How do you cover a surface that mixes carboxylates, aromatic rings and a glycine-rich loop? That is the problem posed by this site on the DUF4240 domain-containing protein from Mitsuaria sp. WAJ17, since charged groups and backbone are costly to strip of water, while ring faces give it up readily.

Target: MSEDQFWALIDAARREAGDNLDERVSALGRQLHALSLEGIQAFQNQYDRCIHQAYRWDLWGAAYLMNGGCSDDGFLYFCHWLISEGRARFQATLADPDSLAEIPRRDYFDLELFAYEAPKAFEAKGGGELERDYNIELATPEGEEWDEDELPKLFPRLAAKYAS

Starting nanobody: EVQLVESGGGLVQAGGSLRLSCAASGSIISENLMRWYRQAPGKQRELVASINYYGIILYVDSVKGRFTISRDNAENTLYLQMNSLKPEDTAVYYCWDDPRRRGSPGYWGQGTQVTVSS

Every structure and binding outcome here is computed rather than measured. Numbering is sequential along each chain, with no antibody scheme. Edits are always to the binder, and each step starts from the best design so far, the incumbent.

Step 1, R101F+R102Y, ranks worse. Binder R102 originally lies against target W57, W60 and W146 and forms a salt bridge with E145, while binder R101 only grazes the target. The variant cannot be placed reliably, so losing that bridge is just one possible cause.

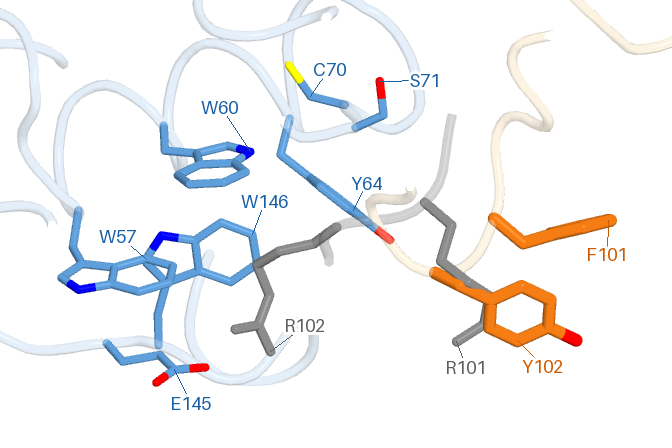
R101F+R102Y laid onto the earlier pose, with old side chains gray, new ones orange, and target residues including W57, W60 and E145 blue. These views use one predicted model apiece and draw its polar contacts as dashes; some don't hold up in repeat predictions, and the text doesn't count them.

With L33D+Y54K in step 2, predicted affinity rises sharply, and this becomes the incumbent. Binder D33 keeps leucine's packing against target Y108 and adds a hydrogen bond to it. Binder K54 replaces ring contact with target D107 by a hydrogen bond to its backbone. Either new bond could explain the gain.

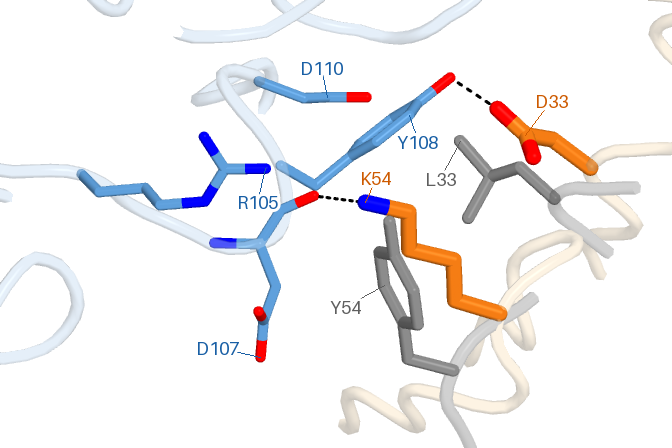
L33D+Y54K beside target D107, Y108 and D110.

Step 3 tries Y53F+R102P+P105N, and predicted binding is weaker. Without its hydroxyl, binder F53 loses the hydrogen bond to the backbone of target N67. Binder P102 keeps the tryptophan contacts and adds target Y64, but gives up the E145 salt bridge. Binder position 105 stays peripheral. The polar losses may outweigh the new packing.

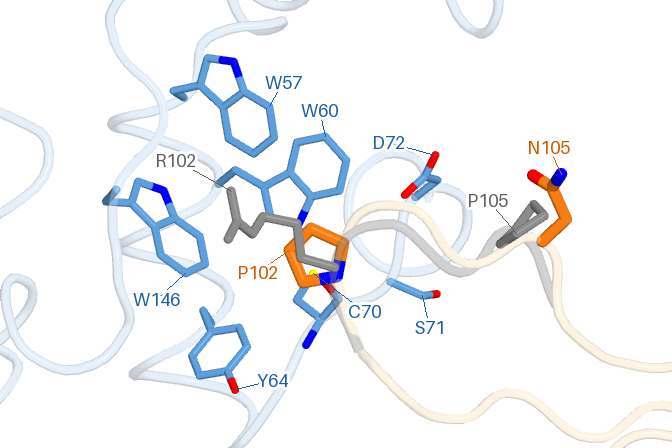
R102P+P105N with target W57, W60, Y64, D72 and W146.

D98P+R102L, step 4, ranks far worse. It removes the binder carboxylate that hydrogen-bonds to target S71 and the arginine paired with target E145. Neither replacement offers that chemistry, though no dependable pose emerges to show what happens.

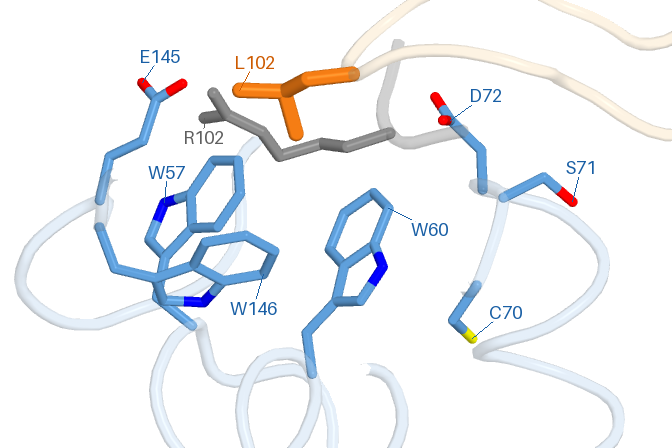
R102L overlaid on the earlier pose, near target W57, W60, E145 and W146.

In step 5, N52R+Y53F leaves predicted affinity about level, so the incumbent stays. Binder N52 hardly reaches target Y108, whereas arginine packs against it and hydrogen-bonds to the backbones of target N67 and D107. Binder F53 again loses tyrosine's bond to target N67, so a gain and a loss may cancel.

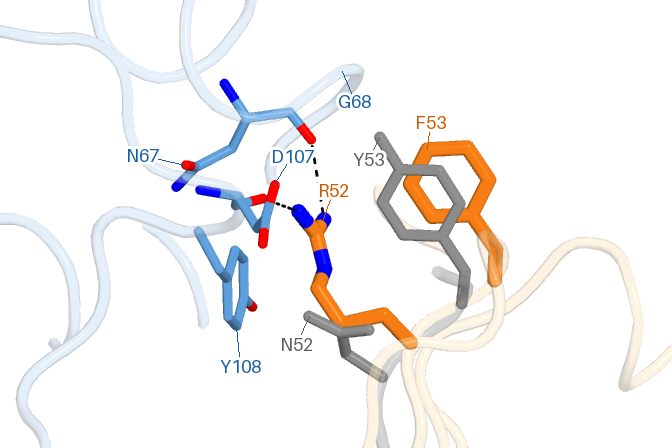
N52R+Y53F beside target N67, G68, D107 and Y108.

Step 6 combines N52R+R102P+P105N; predicted binding is stronger, and all three carry forward. Binder R52 repeats its step 5 contacts, and binder P102 trades the salt bridge for a seat among target W57, W60, Y64 and W146. Binder N105 now rests against target D73. This differs from step 3 only in having R52 and Y53, so that binder pair outperforms N52 with F53 here.

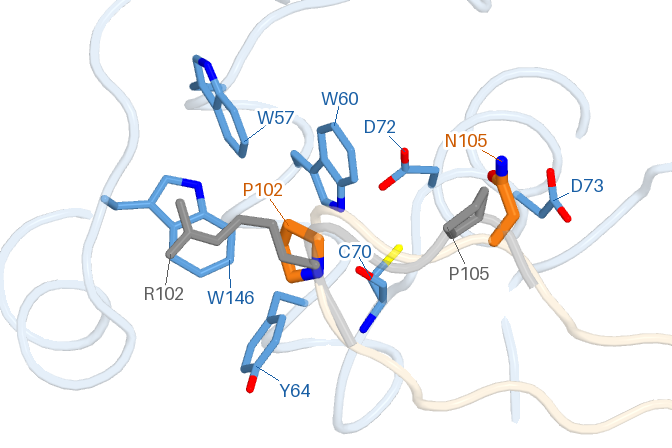
R102P+P105N with target W57, W60, Y64, D73 and W146.

After P102D+N105I+G106A in step 7, predicted affinity falls steeply. The incumbent meets the target's aromatic cluster through P102, and binder N105 and G106 both contact target D73. The variant's placement is uncertain, but burying a carboxylate among those rings is plausibly expensive.

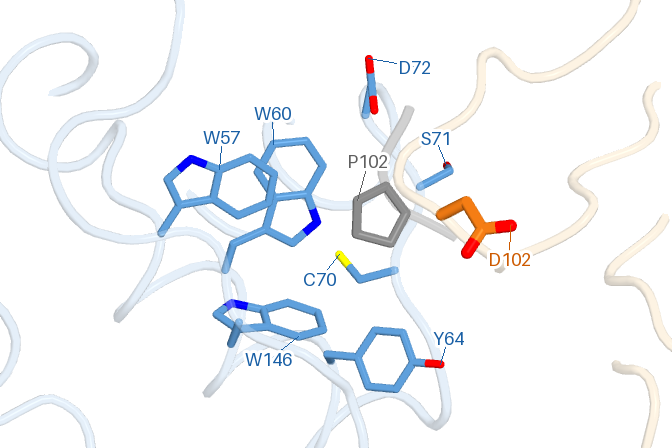
P102D superimposed on the earlier pose, among target W57, W60, Y64 and W146.

Step 8, R52N+Y53P+P102R, ranks much worse. The pose shifts, and binder R102 recovers its salt bridge. However, binder N52 lacks arginine's bonds to the target backbone, and binder P53 loses tyrosine's contact with target G68. Since an earlier incumbent carries both N52 and R102, the proline may add a penalty beyond undoing step 6's gain.

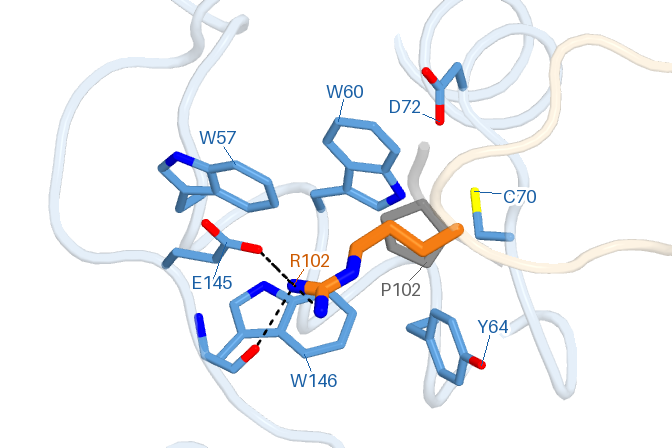
P102R near target W57, W60, E145 and W146.

For R52Q+R100F in step 9, predicted binding is much weaker. Both binder arginines hydrogen-bond to target backbone, the first at N67 and D107, the second at G68. Glutamine is shorter and phenylalanine's ring cannot donate such bonds, which may be why no convincing pose is found.

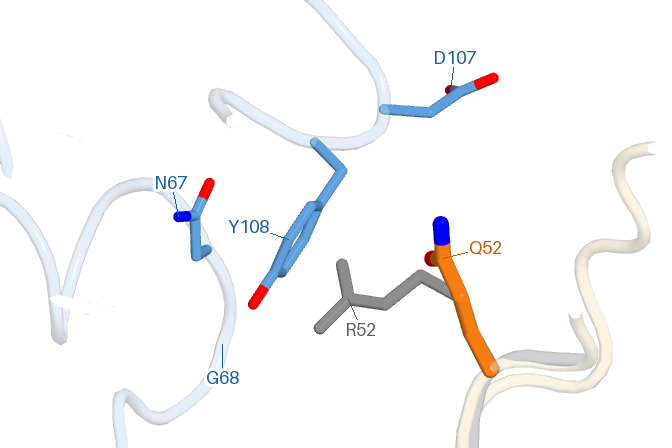
R52Q laid onto the earlier pose, beside target N67, D107 and Y108.

Step 10 brings R52Y+K54E, and predicted affinity falls a long way. In a shifted pose, binder Y52 still contacts target Y108 and hydrogen-bonds to D110, but arginine's backbone bonds are gone. Binder K54 only brushes target S164, and glutamate finds no lasting partner. Making the binder more negative probably hurts against this acidic surface.

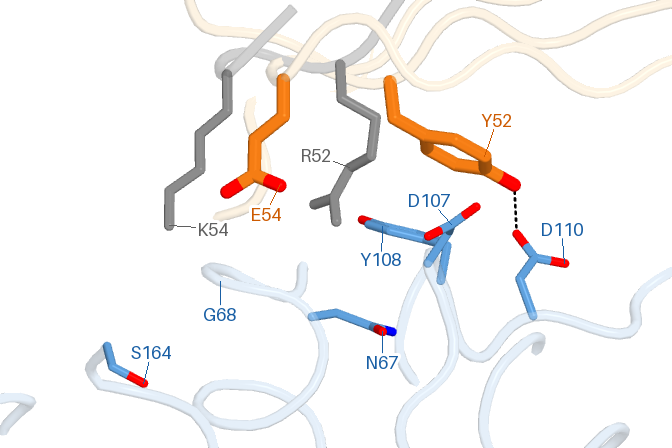
R52Y+K54E with target D107, Y108, D110 and S164.

R35P+G106A, step 11, ranks better and takes over as incumbent. Binder position 35 loses its salt bridge to target D110, and position 106 its backbone hydrogen bond to target D73. Neither new residue holds a contact, so the local changes don't explain the gain. The pose shifts, though: binder R52 exchanges its backbone bonds for salt bridges to target D110 and E112, and binder D33 regains its bond to target Y108, lost in step 6. That arrangement may fit better overall.

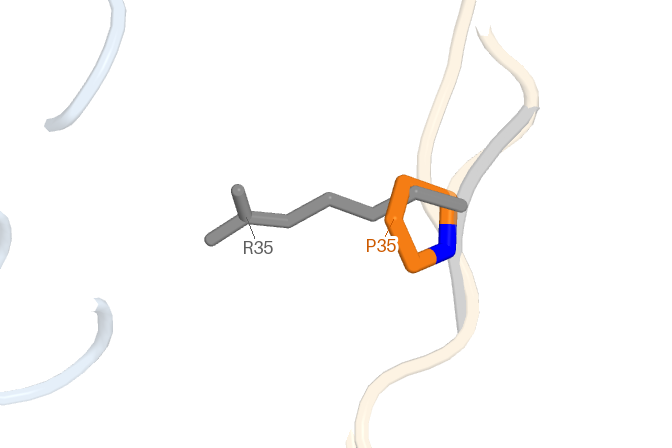
R35P with the old binder laid onto the new pose and no target residue near enough to draw.

Step 12 is Y53M+Y59M+R100Y, with far weaker predicted binding. In the incumbent, binder Y53 leans on target Y108, binder Y59 skims target L113, and binder R100 hydrogen-bonds to the backbones of target N67, G68 and G69. Losing that network is a likely culprit, but there is no trustworthy pose to check.

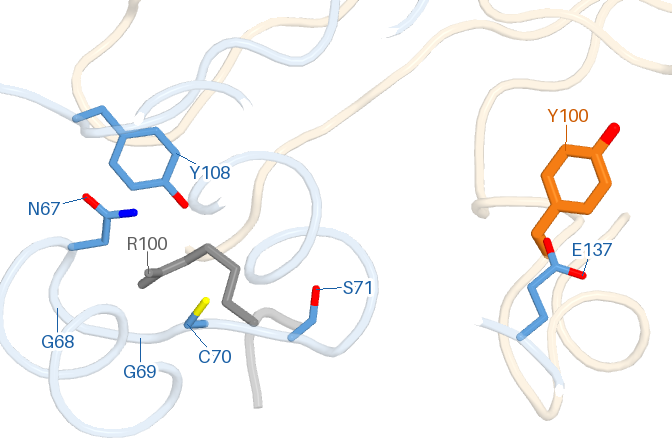
R100Y overlaid on the earlier pose, by target N67, G68, G69 and C70.

In step 13, D33S+Y59H+R100N ranks far worse. Binder S33 loses aspartate's hold on target Y108, while binder H59 remains marginal. Binder N100 still bonds to target G68 and C70 but no longer to N67 or G69. Shorter reach at positions 33 and 100 could be responsible.

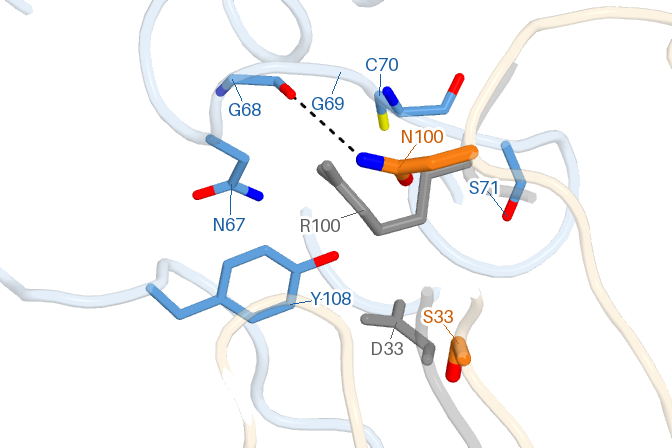
D33S+R100N with target N67, G68, G69, C70 and Y108.

With R52T+P102R in step 14, predicted affinity falls heavily. Threonine cannot reproduce binder R52's salt bridges to target D110 and E112, and the proline in the aromatic cluster is replaced too. The variant has no reliable pose, and the two effects cannot be separated.

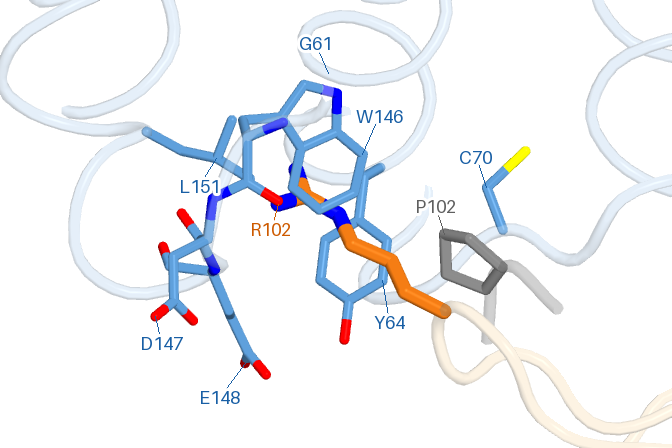
P102R superimposed on the earlier pose, near target Y64, W146 and E148.

Step 15, Y53P+K54L, makes predicted binding much weaker. It replaces the binder side chains resting on target Y108 and D107, respectively. Proline may distort CDR2 and leucine removes a positive charge, but the variant's position is too uncertain to confirm either explanation.

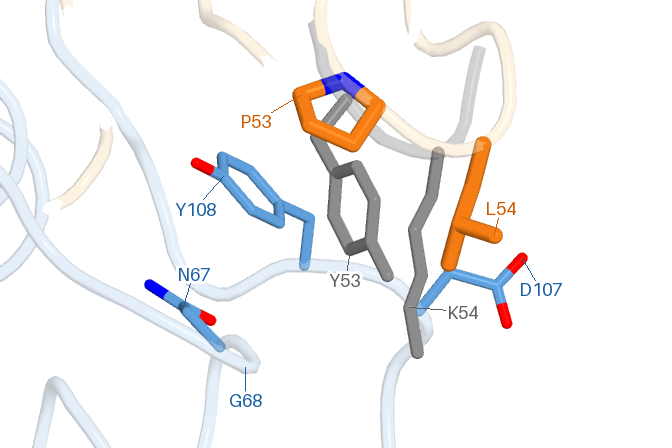
Y53P+K54L laid onto the earlier pose, beside target D107 and Y108.

The best design is therefore the one from step 11. It carries L33D+R35P+N52R+Y54K+R102P+P105N+G106A, ranks far better than the start, and has a confidently predicted interface.

Final nanobody: EVQLVESGGGLVQAGGSLRLSCAASGSIISENDMPWYRQAPGKQRELVASIRYKGIILYVDSVKGRFTISRDNAENTLYLQMNSLKPEDTAVYYCWDDPRRPGSNAYWGQGTQVTVSS

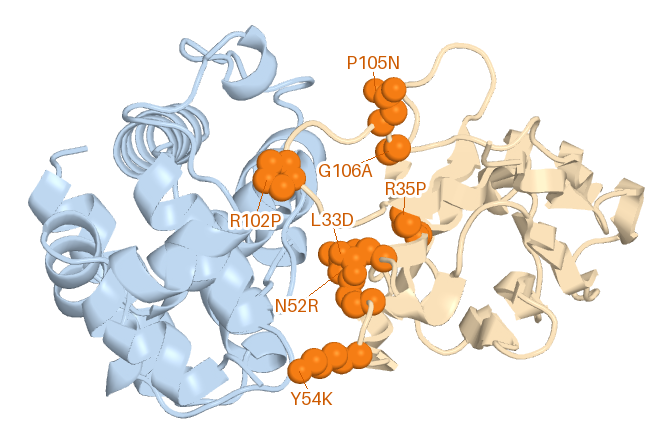
The final complex, with the target pale blue, the binder pale orange, and side chains that differ from the start as orange spheres.

So what does this target want? Because every step changes several residues, preferences at single positions are inferences. Around target Y108, the predictions favor a hydrogen-bonding aspartate at binder position 33 and tyrosine at 53. They also favor positive side chains nearby: binder R52 reaching target D110 and E112, and binder K54 beside target D107.

In CDR3, they favor a long hydrogen-bond donor, R100, for the target backbone from N67 to C70. Compact, nonpolar binder P102 suits target W57, W60, Y64 and W146, at least when the binder also has R52 and Y53. Further polar contacts link binder D98 to target S71, binder R101 to target Y64 and E148, and binder G103 to target D72.

The predictions argue against aromatics at binder position 100, acids at 54 or 102, proline at 53, and replacing R52. They do not require every salt bridge to survive, since the best design gives up those of both binder R35 and R102.